# Mutating an antibody Fv against an XRE-family HTH domain

The target was the XRE-family helix-turn-helix (HTH) domain of a bacterial DNA-binding transcriptional regulator.

Target sequence: MAEVFGKRVREVRHERGWTQEQLAFEAGVKRAYLSEVENGQRNVSLDVVEKLAKALGVGPEALVAE

Starting Fv, numbered sequentially along each chain: VH: QVQLQQSGSEMARPGASVKLPCKASGDTRYIPAVHWVKQRHGHGPEWIGNITTEYGKTNYAEKFKNKVTLTVDRSSRTVYMHLSRLTSEDSAVYYCTRRNILKYTSYWGQGTSLTVSS VL: DILMTQTPLSLPVSLGDQASISCRSSQNLVESDGNNLLEWYLQRPGQSPKLLIYKASNRASGVPDRFSGSGSGTDFTLKISRVEAEDLGIYYCFQRKQAPHTFGGGTKLEIK

The two are predicted to dock like this:
Amino acid sequence: MAEVFGKRVREVRHERGWTQEQLAFEAGVKRAYLSEVENGQRNVSLDVVEKLAKALGVGPEALVAE
Amino acid sequence: QVQLQQSGSEMARPGASVKLPCKASGDTRYIPAVHWVKQRHGHGPEWIGNITTEYGKTNYAEKFKNKVTLTVDRSSRTVYMHLSRLTSEDSAVYYCTRRNILKYTSYWGQGTSLTVSS
Amino acid sequence: DILMTQTPLSLPVSLGDQASISCRSSQNLVESDGNNLLEWYLQRPGQSPKLLIYKASNRASGVPDRFSGSGSGTDFTLKISRVEAEDLGIYYCFQRKQAPHTFGGGTKLEIK
């Protein structure tokens, strides 16, 4: 779960052409935290899912659905 | 399969503006963005920028930032590229393209040929 | 911006030859997950570009296995083991490591 979510966040971020720093700033999280999320090292709350999805400009289903 | 429909040809005069559509059909789940690419005759392609279809978030190459505005109409599943203050340098084929982020499949429109002339 | 340099600019071949096209980036294209964010496209005359290779070495769906991509970091190669007529056109490398996403200048594969 955390590994799949982290990979999808990374893929959508690449689609946007953003660095981790840019996504972290837009989502209101620390860059170090985002790095851990993308590497599958963090379980994230629904709130964080929604923050990342909004910052990336996608619906949350793009990040969590199989 | 996803299909991207673009207009075939557009004509405009210098100084005018133009609005180029890119309409998606098919299953666009996991396809979060539309990218635009400019290709002048005899030249390689240039990435212009992208827009996300859910919330309309944009990212532009600096070169195009004051020339191009991207918008999305979710109800018609159409992205528009607005080009302003046209010059002959804007004459080119403009492609829209999308990617499924799970399968890495890439979809391209057929391109719109824009001619800017007096 | 990441500059993408392709060589050669033109590659004349006979059908059945092996072809090799090089792409060099001005910056490292490796992402933190180890993947190289480098793609190869073919544009046949009068057509839109078609994705051949993603993440440096993965063939896109429907792409024949005579196409292979290799390389890492800043140096990448596309090889075609046995050129067929449908392979003729202009090949572009493309980075999506960071915006602005950038293409190489192209390599025209043509009959000698």

Nothing was measured in a laboratory: every structure and outcome is a computed prediction.

## Heavy L102P + light A99Q

In the modelled complex, heavy L102P + light A99Q bound less favorably than the starting Fv, which served as the baseline. Heavy L102 had rested against target R8, while light A99 had fitted against target G17 with a backbone-to-backbone hydrogen bond. The variant could not be placed reliably. Proline may have distorted its loop, or glutamine crowded the close approach to glycine.

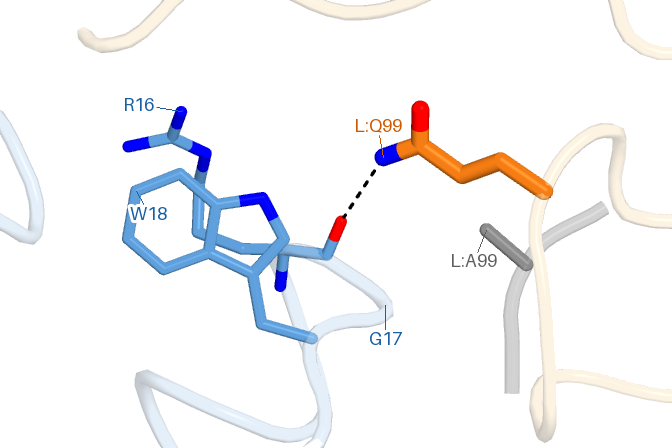
Light A99Q is shown near target R16, G17 and W18, with the old side chain gray, the new one orange and target residues blue. Only one of the repeated predictions is pictured each time, with dashes for its possible hydrogen bonds; some don't hold up in repeat predictions, and the text doesn't count them.

## Heavy T105I + light H101L

When heavy T105I + light H101L was introduced, predicted binding held steady, and neither mutation was kept. Heavy position 105 made no lasting contact with either side chain. Light L101 only grazed target G17, where histidine had packed, while heavy H35 gained a hydrogen bond to the backbone of target E15.

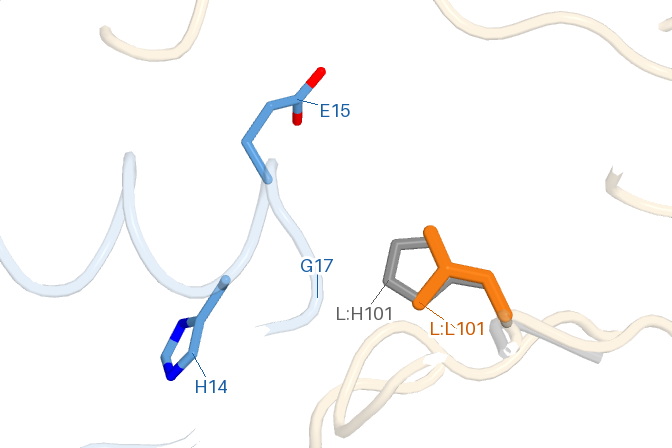
Light H101L is shown with target H14, E15 and G17.

## Heavy Y30S + heavy L102E

With heavy Y30S + heavy L102E in place, the Fv was expected to match the baseline, which stayed. Serine gave up the tyrosine's contacts with target A65 and E66. Glutamate preserved the packing against target R8 and added a salt bridge, so a gain may have offset a loss.

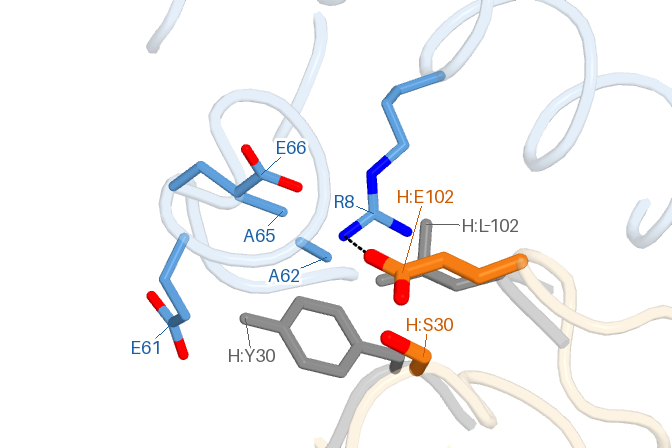
Heavy Y30S + heavy L102E is shown with target R8, E61, A62, A65 and E66.

## Light K97L

The light K97L variant was computed to bind as favorably as the baseline and was set aside. Lysine had made no persistent contact, and leucine merely brushed target W18.

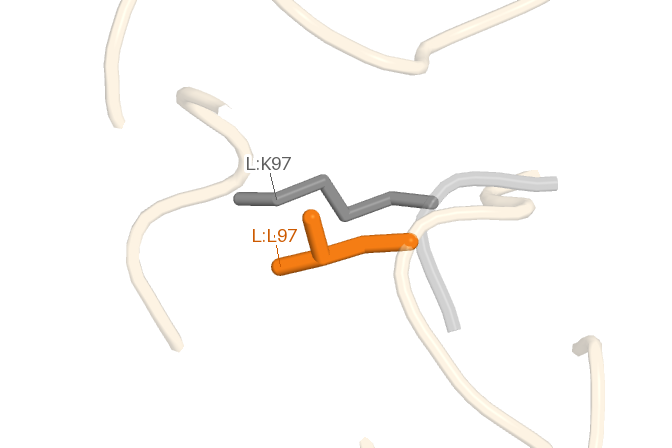
Light K97L is shown with no target residue close enough to draw.

## Light S32R + light L37S

When light S32R + light L37S was introduced, predicted binding declined sharply, and the pair was rejected. Light S32 had skimmed target R10, and light L37 had lain against target H14. No dependable arrangement emerged for the variant. Repulsion between arginines and loss of the leucine's packing were both plausible causes.

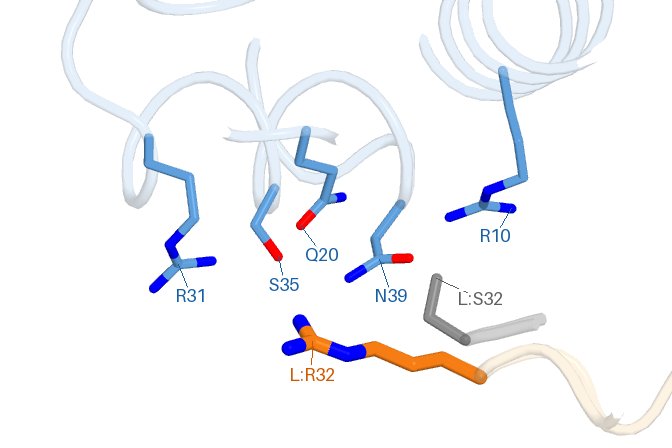
Light S32R, laid onto the earlier pose, is shown with target R10, Q20, R31, S35 and N39.

## Heavy T58R + light R96K

With heavy T58R + light R96K, the Fv was predicted to equal the baseline, which was retained. Heavy position 58 remained at the fringe of target R16. Light K96, still positive, conserved the salt bridge to target E15 and also met target H14, whose backbone gained a hydrogen bond from light H101. The extra contacts brought no evident benefit.

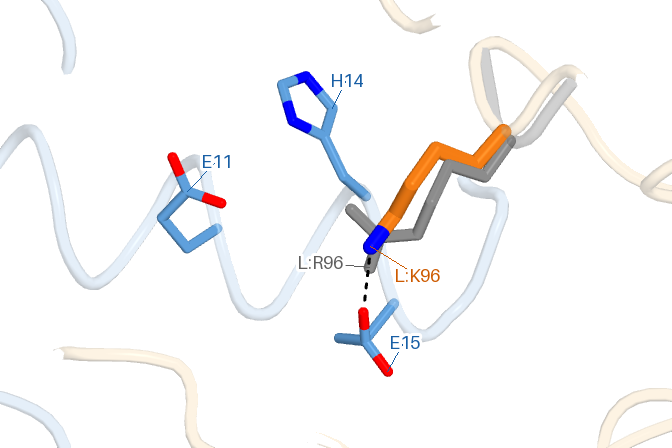
Light R96K is shown with target E11, H14 and E15.

## Heavy H35Y + heavy T58W

In the modelled complex, heavy H35Y + heavy T58W bound less favorably than the baseline and was dropped. Heavy H35 had packed against and hydrogen-bonded to target E15, which tyrosine scarcely contacted. Heavy W58 bonded to target R16 through its own backbone, while heavy Y30 lost its packing against target A65. Losing the histidine's bond was a likely, though unisolated, cost.

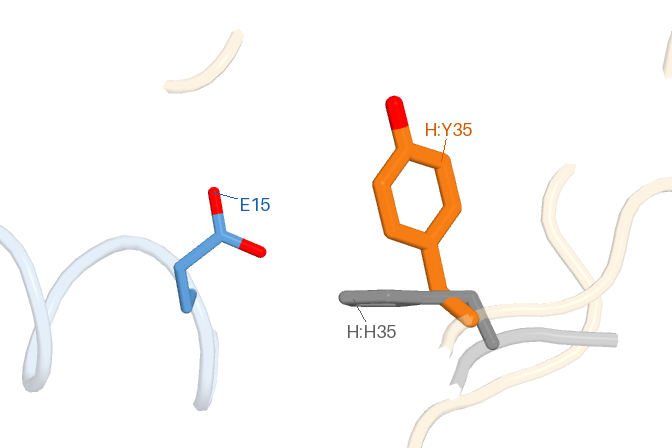
Heavy H35Y is shown with target E15.

## Heavy K57T + heavy N59E

When heavy K57T + heavy N59E was introduced, computed binding hardly changed, and the baseline stood. The shorter threonine loosened contact with target G57. Heavy position 59 exchanged a hydrogen bond to the backbone of target R16 for one to target W18, perhaps an even trade.

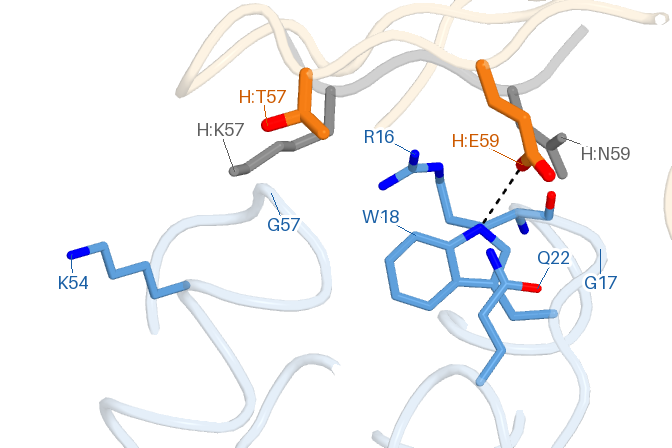
Heavy K57T + heavy N59E is shown with target R16, G17, W18, Q22, K54 and G57.

## Light H101F

With light H101F in place, the Fv was predicted to outperform the baseline and replaced it. Like histidine, phenylalanine in this third light-chain binding loop lay against target G17. Glycine leaves its backbone exposed, and a flat, nonpolar ring may have covered it better than either polar histidine or branched leucine. Elsewhere, heavy Y30 released target A65 and moved its hydrogen bond from the backbone to the side chain of target E66.

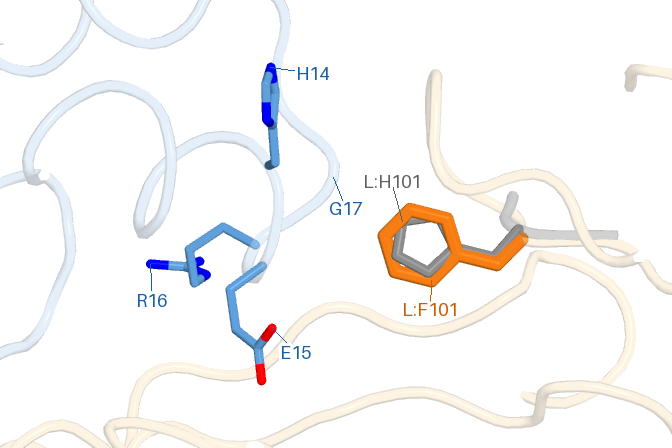
Light H101F is shown with target H14, E15, R16 and G17.

## Light R96K + light K97L

The light R96K + light K97L variant was computed to bind more favorably and became the baseline. Light K96 kept the salt bridge to target E15 and added packing there, while light L97 only brushed target W18. Heavy A33 and H35 stopped packing against target E15, and heavy Y30 recovered its earlier contacts.

Both mutations had appeared in neutral variants. Their benefit here may have depended on each other or on nearby light F101.

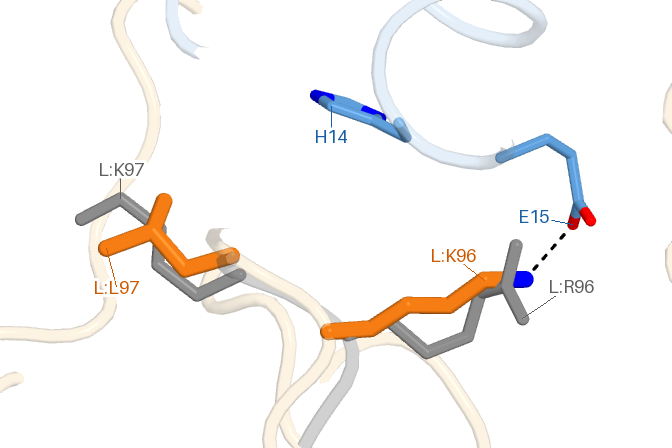
Light R96K + light K97L is shown with target H14 and E15.

## Light Q98Y

When light Q98Y was introduced, predicted binding held level, and the mutation was not adopted. Glutamine had made glancing contact with target G17 and T19. Tyrosine settled against target T19, apparently adding little.

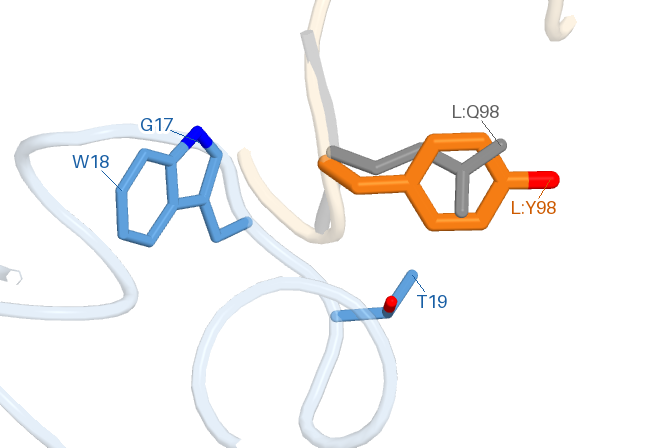
Light Q98Y is shown with target G17, W18 and T19.

## Heavy Y55D + heavy N59H + light A99N

Set against heavy Y55D + heavy N59H + light A99N, the baseline remained by far the better predicted binder. Heavy Y55 had covered target G57 and V58, while heavy N59 and light A99 had bonded to the backbone of target R16 and G17, respectively. The variant had no trustworthy placement, leaving the cause uncertain. Both variants that enlarged light A99 fared poorly, hinting at limited room there.

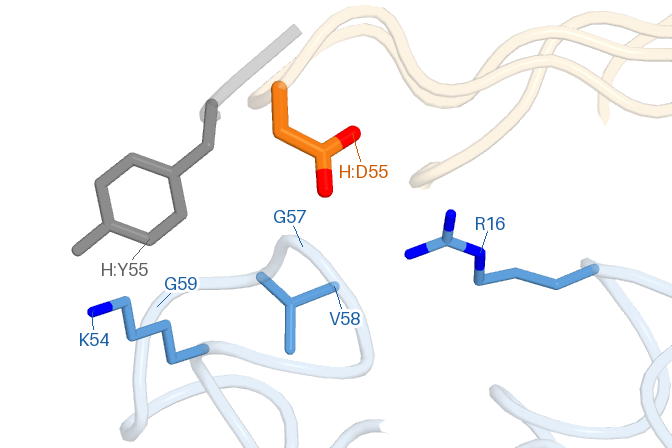
Heavy Y55D is shown with target R16, K54, G57, V58 and G59.

## Heavy Y30E + light L37D

In the modelled complex, heavy Y30E + light L37D bound less favorably than the baseline and was discarded. Heavy E30 traded contacts with target A65 and E66 for a salt bridge to target R8. Light D37 largely lost the leucine's contact with target H14, and light E31 lost its hydrogen bond to that histidine. Because an earlier variant had tolerated losing heavy Y30, suspicion fell more on replacing the nonpolar leucine.

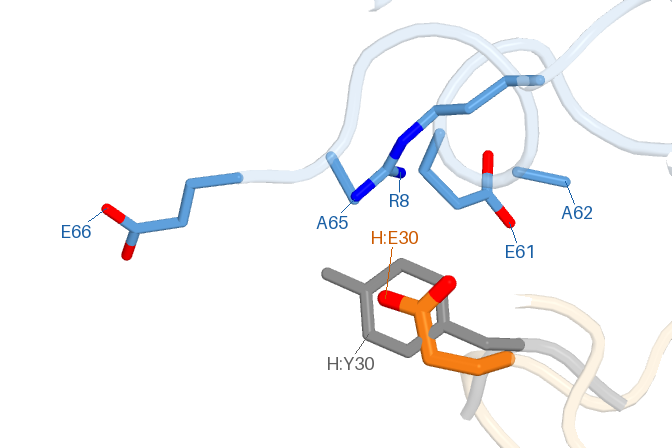
Heavy Y30E is shown with target R8, E61, A62, A65 and E66.

## Heavy Y55T + heavy T58R + light E31T

When heavy Y55T + heavy T58R + light E31T was introduced, predicted binding improved, and all three mutations entered the baseline. Light T31 packed against target R10 and H14, giving up glutamate's salt bridge to target R13 and hydrogen bond to target H14. Heavy T55 only skimmed target K54 and G57, and heavy position 58 lost a backbone hydrogen bond to target R16.

The Fv also shifted: heavy Y30 moved onto target E61 and A62, and heavy P32 met target R16. This reseating may explain the gain despite the lost bonds, but no single mutation could be credited.

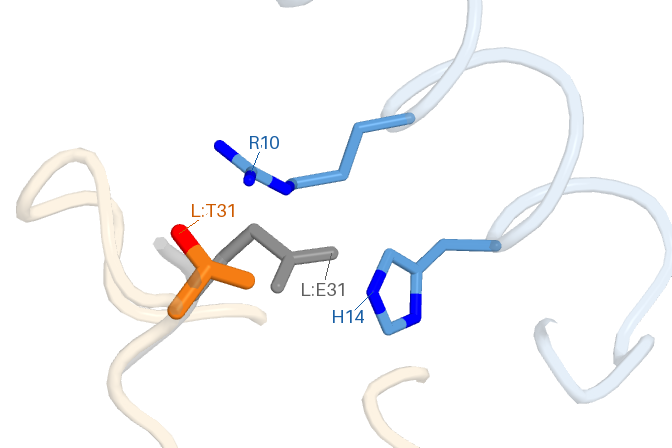
Light E31T is shown with target R10 and H14, with the old binder laid onto the new pose.

## Heavy T28I + light V30L

With heavy T28I + light V30L, the Fv was expected to bind far worse than the baseline, which was kept. Neither position contacted the target steadily, before or after. However, light T31 lost its packing against target R10 and H14, and light S32 its hydrogen bond to target N39. Heavy H35 and L102 gained packing against target E15 and A65, respectively. The damage was presumably indirect, perhaps through reshaping of the first light-chain loop.

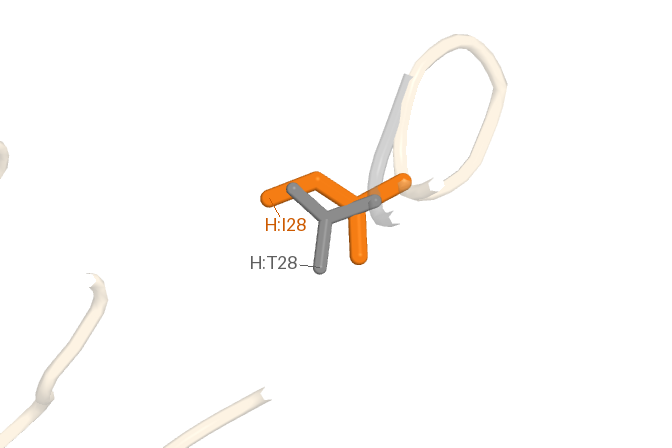
Heavy T28I is shown with no target residue close enough to draw.

## The resulting design

The best design carried heavy Y55T + T58R and light E31T + R96K + K97L + H101F. It was predicted to bind far better than the starting Fv, with a confidently modelled interface.

Final sequence: VH: QVQLQQSGSEMARPGASVKLPCKASGDTRYIPAVHWVKQRHGHGPEWIGNITTETGKRNYAEKFKNKVTLTVDRSSRTVYMHLSRLTSEDSAVYYCTRRNILKYTSYWGQGTSLTVSS VL: DILMTQTPLSLPVSLGDQASISCRSSQNLVTSDGNNLLEWYLQRPGQSPKLLIYKASNRASGVPDRFSGSGSGTDFTLKISRVEAEDLGIYYCFQKLQAPFTFGGGTKLEIK

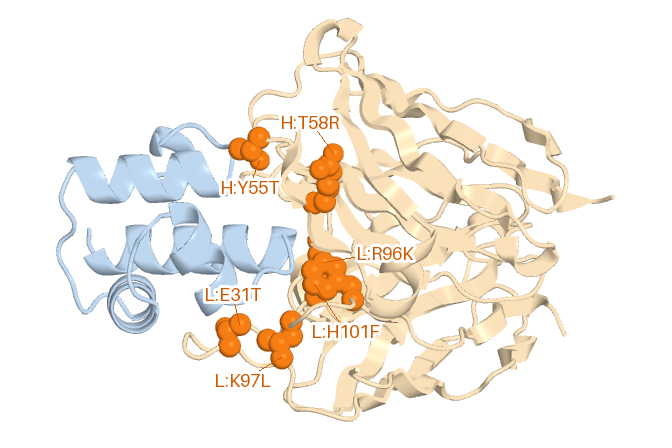
The whole final complex is shown with the target pale blue, the binder pale orange and the mutated side chains as orange spheres.

## What this target wants from a binder

The predictions favored a close fit around target G17, with an aromatic ring at light 101, the only individually isolated gain, and probably a small residue at light 99. Alongside that ring, they preferred lysine and leucine together at light 96 and 97.

Along the preceding target helix, the favored design paired opposite charges, light D33 with target R10 and light K55 with target E11. Uncharged light T31 and L37 covered target H14, and heavy H35 and Y104 hydrogen-bonded to target E15 and E11, respectively. Beyond these, the amides of heavy N50 and N59 held the backbone around target R16, and heavy K57 paired with target E26. Several of these positions were never varied.

The predictions argued against polar replacements for light L37, larger residues at light 99 or heavy 35, and disturbance of the first light-chain loop, although each warning came from combined mutations. Extra contacts alone did not reliably improve predicted binding.